A helical minibinder against a DUF4174 protein

The starting design is an 84-residue minibinder that rests its second and third helices on a largely loop-built surface of the target, a DUF4174 domain-containing protein from Thalassobaculum. The structures and binding effects described here all come from computation, not measurement.

Target sequence: MNRRKILTLAGAGLVALAARPAQAGLLDKYRWKRRLLLVFAPVKPHPNLVVQRQRLKDAAAGLKEREVTIIEVVQDSVFVDGKLAIELNAKNLRKEFDTTIVEFNVVLIGKDGGEKLRRDEAVQVEELFKTIDAMPMRQQEMRQRGQKT

Starting design: SIVEAIRRAVKEAFKTDNPKKEIEKYVEKRLKELRASLKRAGLDTPAEVRLAEEMMLTILSTFYTPRSKKERRRKAKKGGGKKR

The binder's second helix lies along the target's loop from Asp98 to Glu103 and reaches its Lys91. The third helix meets the same loop, as well as the target's Pro42, Val43, Pro45 and Gln75. Each trial mutates the best binder so far, called the incumbent, and is judged against it.

The first trial is Glu54Asp, in the third helix, where the glutamate lies against the target's Val43 and Pro45. Scoring the mutation predicts much poorer binding, and the variant has no reliable docked position. Aspartate keeps the charge but is one methylene shorter, so it probably offers these nonpolar residues less carbon to rest on.

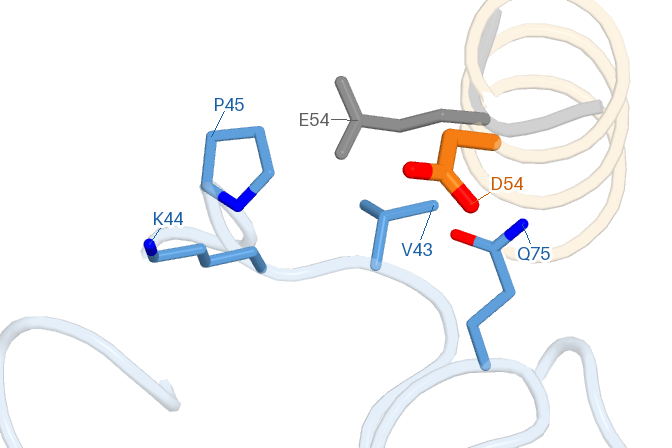
Glu54Asp overlaid on the incumbent's pose near target Val43, Lys44, Pro45 and Gln75, with the old side chain gray, the new one orange and target residues blue. These views use one predicted model apiece and draw its polar contacts as dashes; a bond that most other predictions lack is treated as absent in the text.

Lys25Glu reverses a charge on the second helix, at a residue with no lasting target contact. With this change, affinity is expected to stay put. The glutamate also stays clear of the target, which may explain the indifference, and the incumbent is retained.

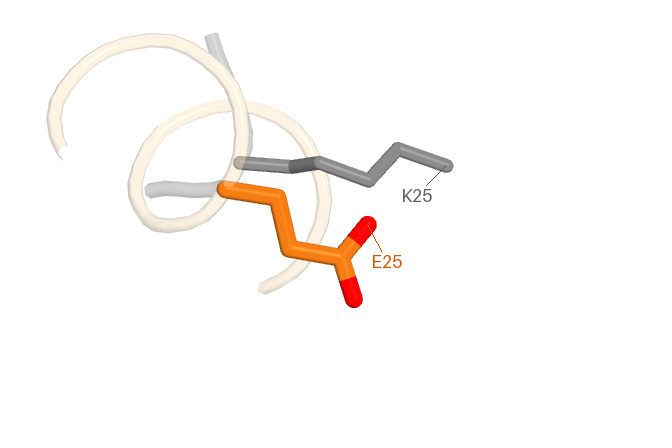
Lys25Glu, with no target residue near enough to draw.

Val27Asp replaces a second-helix side chain that touches the target's Ile101. The variant is predicted to bind far worse, and no convincing complex emerges. A carboxylate pressed against isoleucine would likely shed water without gaining a polar partner.

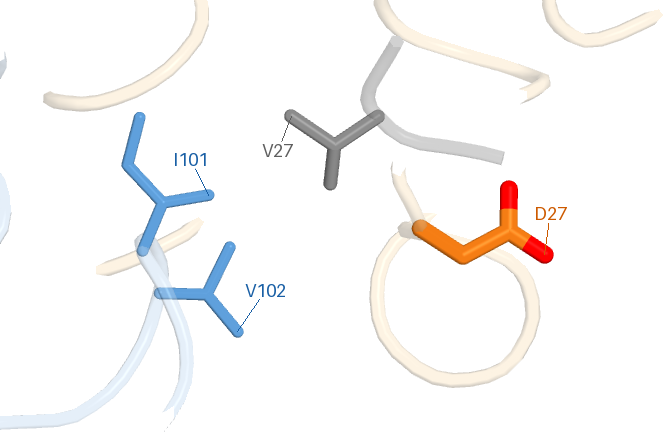
Val27Asp beside target Ile101 and Val102.

Glu54Leu returns to the glutamate lying on the target's Val43 and Pro45. With leucine in place, the binder is predicted to underperform the incumbent. Both contacts survive, so nonpolar contact alone seems insufficient. Taken with the aspartate result, this suggests that the site suits glutamate's combination of length and a polar tip.

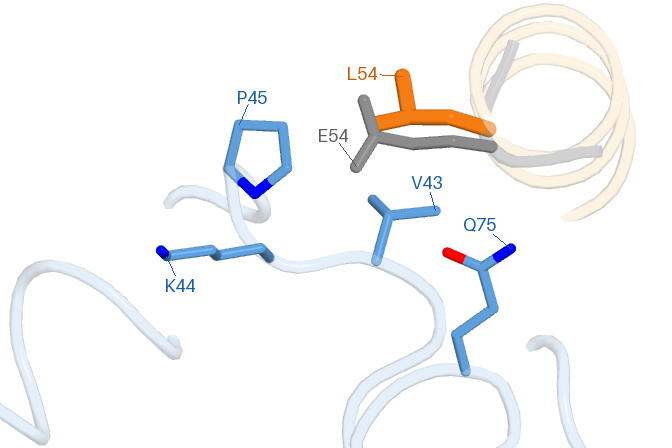
Glu54Leu with target Val43, Lys44, Pro45 and Gln75.

Leu57Phe alters a third-helix residue that nestles among the target's Val43, Gln75 and Ile101. The prediction is much poorer binding, with no dependable placement on the target. Phenylalanine is also hydrophobic, but its broad, rigid ring may not fit the space that leucine fills.

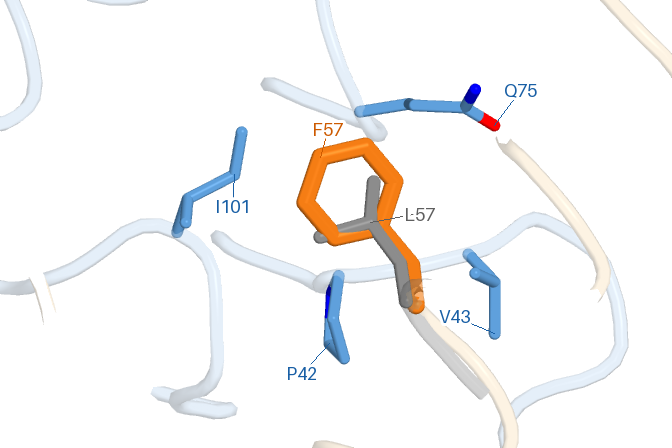
Leu57Phe among target Pro42, Val43, Gln75 and Ile101.

Ser61Pro+Tyr64Glu changes two third-helix residues. The serine touches the target's Pro42 and Val102, while the tyrosine rests on its Val102 and Glu103 and hydrogen-bonds to the latter. Predicted affinity falls sharply, and the docking becomes uncertain. Proline could distort the helix and glutamate could repel Glu103, but their effects cannot be separated.

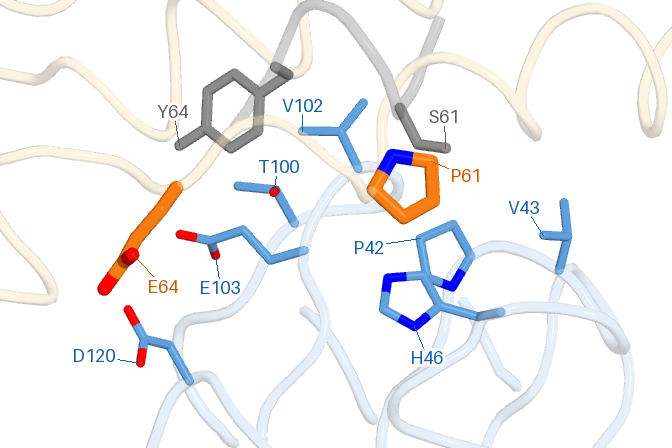
Ser61Pro+Tyr64Glu with target Pro42, Val43, His46, Thr100, Val102, Glu103 and Asp120.

Lys20Leu+Glu24Ala acts on the second helix, where both original residues touch the target's Thr100. The lysine also hydrogen-bonds to the Asp98 backbone and forms a salt bridge with Glu103, and the glutamate hydrogen-bonds to the Ile101 backbone. This variant is predicted to bind worse. Leucine now touches Glu103 and alanine touches Thr100 and Val102, but neither side chain can hydrogen-bond. The binder's Glu28 gains contact with Ile101, while its Leu57 loses that contact and its Ser61 leaves Pro42 and Val102. The polar links may together help seat both helices.

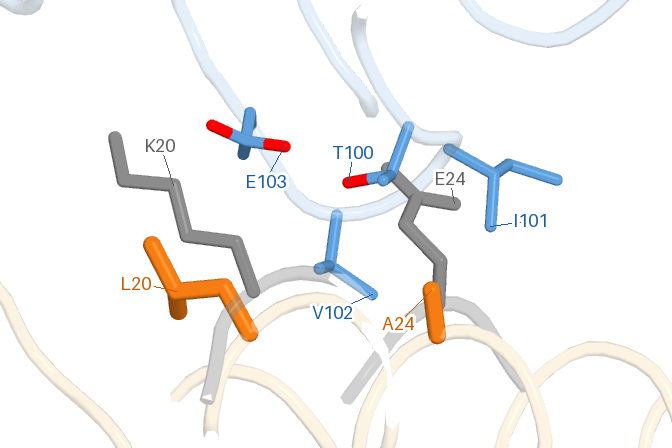
Lys20Leu+Glu24Ala, with the old binder overlaid on the new pose, near target Thr100, Ile101, Val102 and Glu103.

Glu54Asp+Tyr64Lys combines changes at the glutamate on the target's Val43 and Pro45 and the tyrosine on its Val102 and Glu103. With both in place, the binder is predicted to fall far behind the incumbent and finds no settled position. Glu54Asp did as much alone, so little can be learned about the lysine.

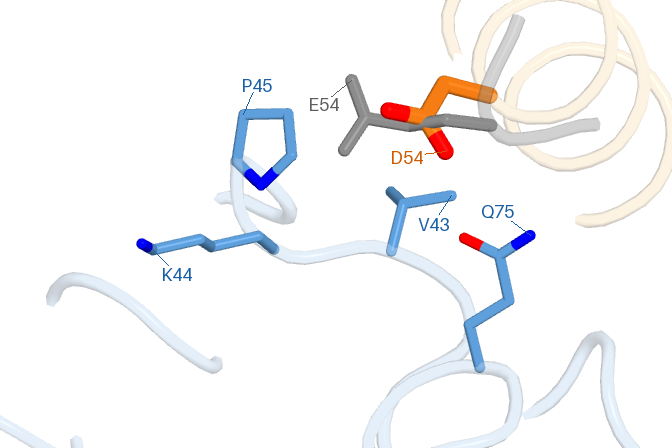
Glu54Asp, from the paired mutation, with target Val43, Lys44, Pro45 and Gln75.

Leu57His again replaces the leucine between the target's Val43, Gln75 and Ile101. Scoring predicts far poorer binding, without a trustworthy complex. Histidine is flat like phenylalanine and also polar, so it may suit this mostly nonpolar niche in neither shape nor chemistry.

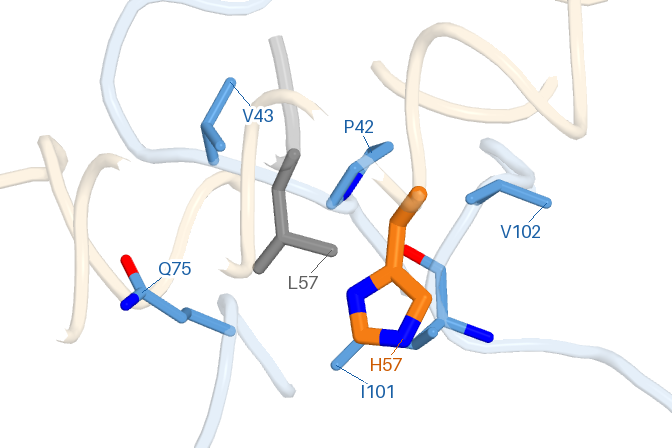
Leu57His overlaid on the incumbent's pose among target Pro42, Val43, Gln75, Ile101 and Val102.

Met55Ile+Phe63Ala changes two third-helix residues, neither in regular contact with the target. Affinity is expected to increase, and this variant becomes the incumbent, carrying both mutations forward. The new side chains also stay off the target, but the binder's Ile23 now touches Thr100, while its Lys20 loses the hydrogen bond to the Asp98 backbone. The helices may have settled differently against each other, though neither mutation can be credited alone.

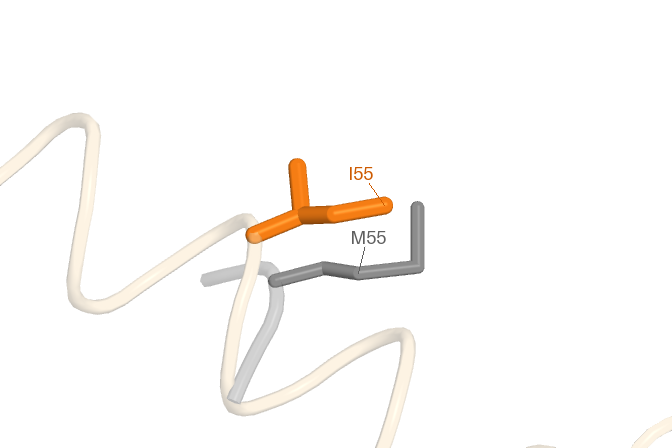
Met55Ile, with no target residue within drawing range.

Leu57Asp puts a charge where leucine meets the target's Val43, Gln75 and Ile101. The variant is expected to bind much worse, and its position on the target is unresolved. Together, the phenylalanine, histidine and aspartate results suggest a niche that needs both leucine's shape and its hydrophobicity.

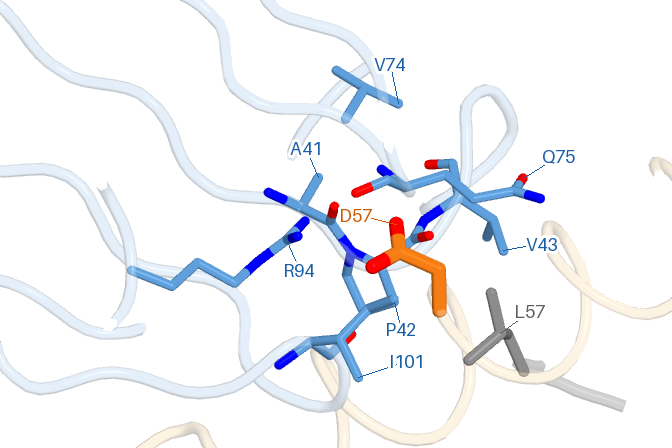
Leu57Asp overlaid on the incumbent's pose with target Ala41, Pro42, Val43, Val74, Gln75, Arg94 and Ile101.

Glu53Asn+Arg73His alters a third-helix glutamate that grazes the target's Gln75 and an arginine with no persistent target contact. With this pair, the binder is expected to trail the incumbent by a wide margin. Asparagine still grazes Gln75, and histidine makes no lasting contact. The binder's Lys20 regains its bond to the Asp98 backbone, and its Glu24 leaves Thr100. These small changes do not account for so large a drop.

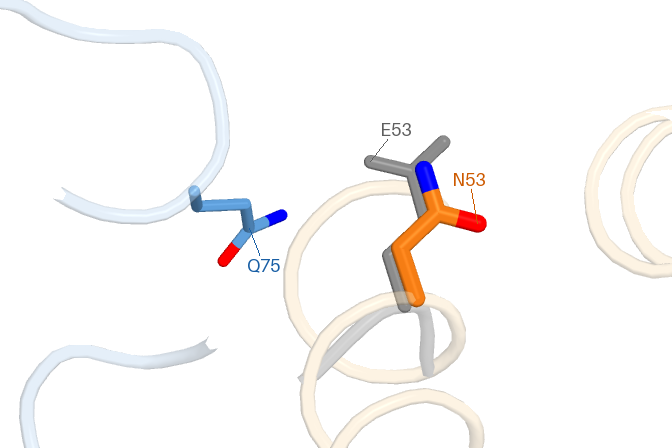
Glu53Asn beside target Gln75.

Arg73Tyr changes only that arginine, which has no steady hold on the target. Scoring predicts essentially unchanged binding, and the incumbent stays. Tyrosine makes no regular contact either, although the binder shifts and its Lys69 loses a salt bridge to the target's Asp120. This tolerance casts suspicion on Glu53Asn in the previous trial, but histidine and tyrosine need not behave alike.

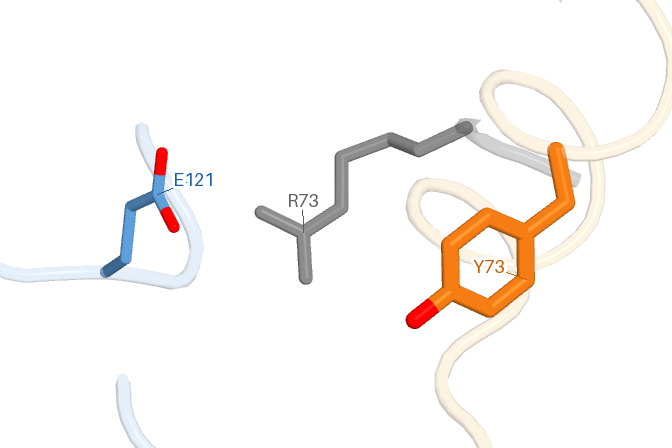
Arg73Tyr near target Glu121.

Leu60Ile rearranges a third-helix side chain that only brushes the target's Val102. Computed affinity increases, and the mutation joins Met55Ile+Phe63Ala in a new incumbent. Isoleucine sits against Val102, which also gains the binder's Ile23 as a neighbor while losing its Val27. The binder's Lys20 trades its salt bridge with Glu103 for one with Asp98 and recovers the backbone hydrogen bond there. Branching closer to the main chain plausibly puts isoleucine's bulk where the valine can meet it.

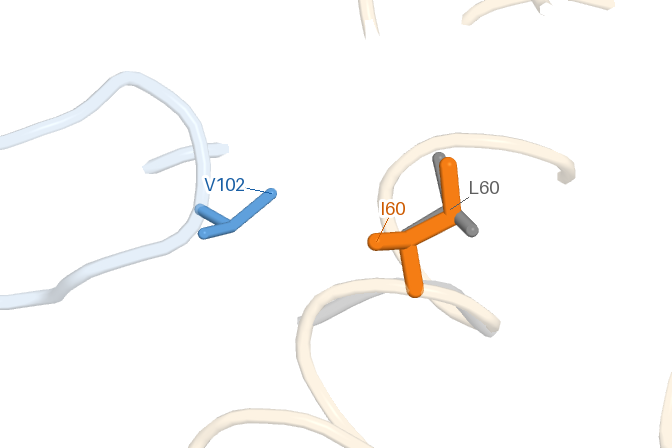
Leu60Ile beside target Val102.

Glu28Leu replaces the second-helix glutamate that forms a salt bridge with the target's Lys91. The variant is predicted to bind far worse. Leucine finds no stable partner, the binder's Ile23 leaves Thr100, and its Glu24 and Ser61 lose hydrogen bonds to the backbones of Ile101 and Val102. The charge pair seems to steady the interface well beyond its own site.

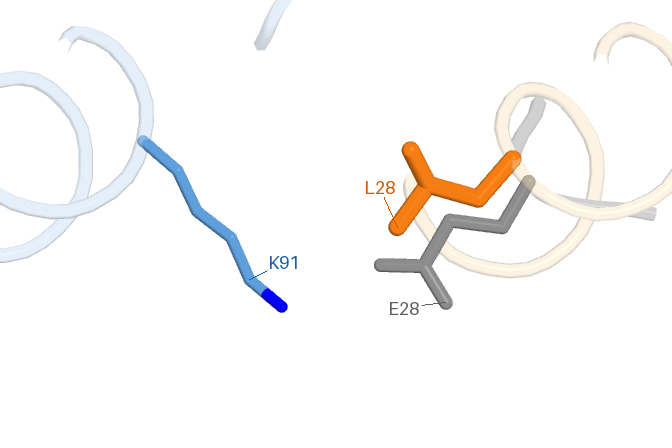
Glu28Leu near target Lys91.

Phe14Leu+Val27Ala shrinks a first-helix residue with no sustained target contact and the valine that touches the target's Ile101. With both in place, the binder is predicted to underperform the incumbent badly. Alanine still reaches Ile101, but the salt bridge from the binder's Glu28 to Lys91 disappears. Thinner cover of Ile101, altered packing within the binder, or both could be responsible.

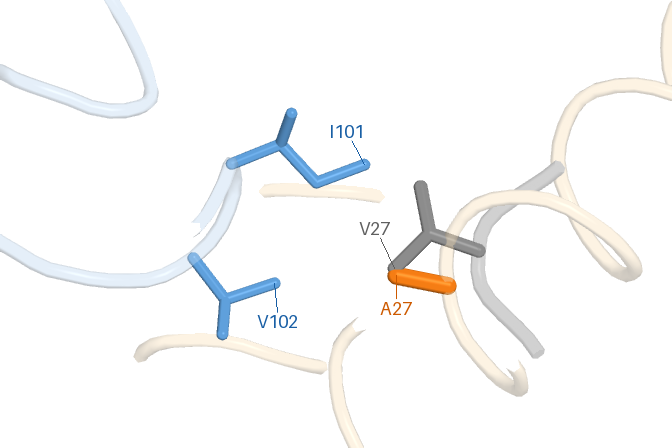
Val27Ala with target Ile101 and Val102.

Glu24Asp shortens the second-helix residue that touches the target's Thr100 and hydrogen-bonds to its Ile101 backbone. Scoring predicts poorer binding. Aspartate keeps both interactions and also presses on Ile101. Elsewhere, the binder's Lys20 pairs with Glu103 again, its Val27 touches Val102 and its Glu28 touches Ile101, but its Ile23 leaves Val102 and its Leu57 leaves Ile101. That last contact also vanished in the variant containing Glu24Ala, so glutamate's length may set the spacing that lets both helices meet the loop.

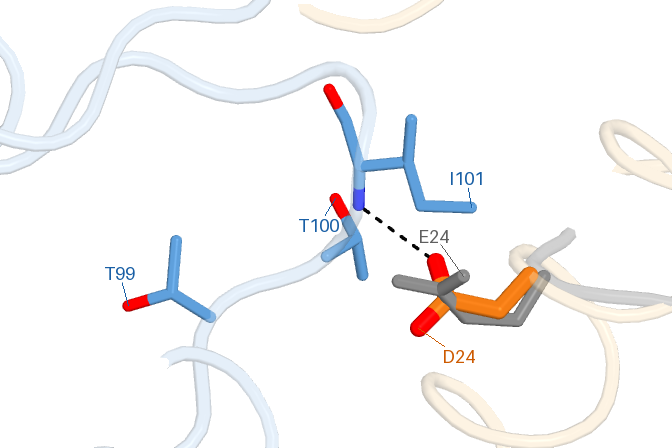
Glu24Asp with target Thr99, Thr100 and Ile101.

The best design overall carries Met55Ile+Leu60Ile+Phe63Ala. It is predicted to bind far better than the starting design, and its interface is modelled with confidence.

Final design: SIVEAIRRAVKEAFKTDNPKKEIEKYVEKRLKELRASLKRAGLDTPAEVRLAEEIMLTIISTAYTPRSKKERRRKAKKGGGKKR

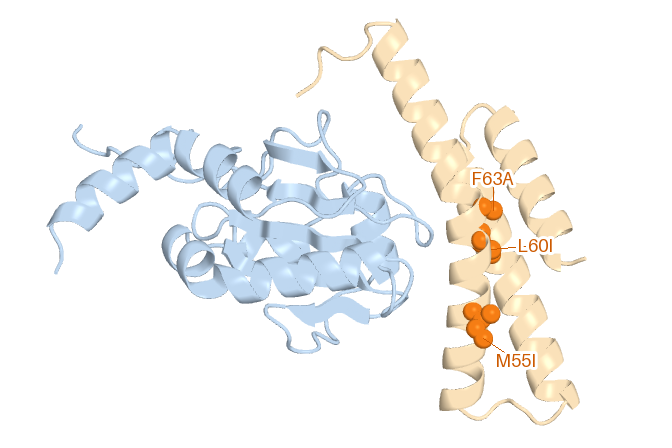
The final complex, with the target pale blue, the binder pale orange and side chains that differ from the start as orange spheres.

The predictions favor a binder that covers the target's Val43, Ile101 and Val102 with well-fitted aliphatic side chains: leucine at binder position 57, valine at 27 and isoleucine at 60, supported by Ile23. The binder's Ser61 and Tyr64 complete the cover of Val102, although they were changed only alongside other residues. Isoleucine at 55 and alanine at 63 are favored as a pair, apparently through an indirect effect.

Around this center, the predictions favor glutamate at binder position 28 for the target's Lys91, at 24 for its Ile101 backbone, and at 54 for its Val43 and Pro45. The binder's Lys20 pairs with Asp98, and its Arg50, Lys69 and Arg72 form salt bridges with the target's Asp76, Glu121 and Asp120, respectively, though these three were never mutated. Binder positions 25 and 73 appear to allow some freedom. The changes to avoid, by these predictions, are aspartate at 27 or 57, rings at 57, shorter acids at 24 or 54, and leucine in place of the glutamates at 28 and 54.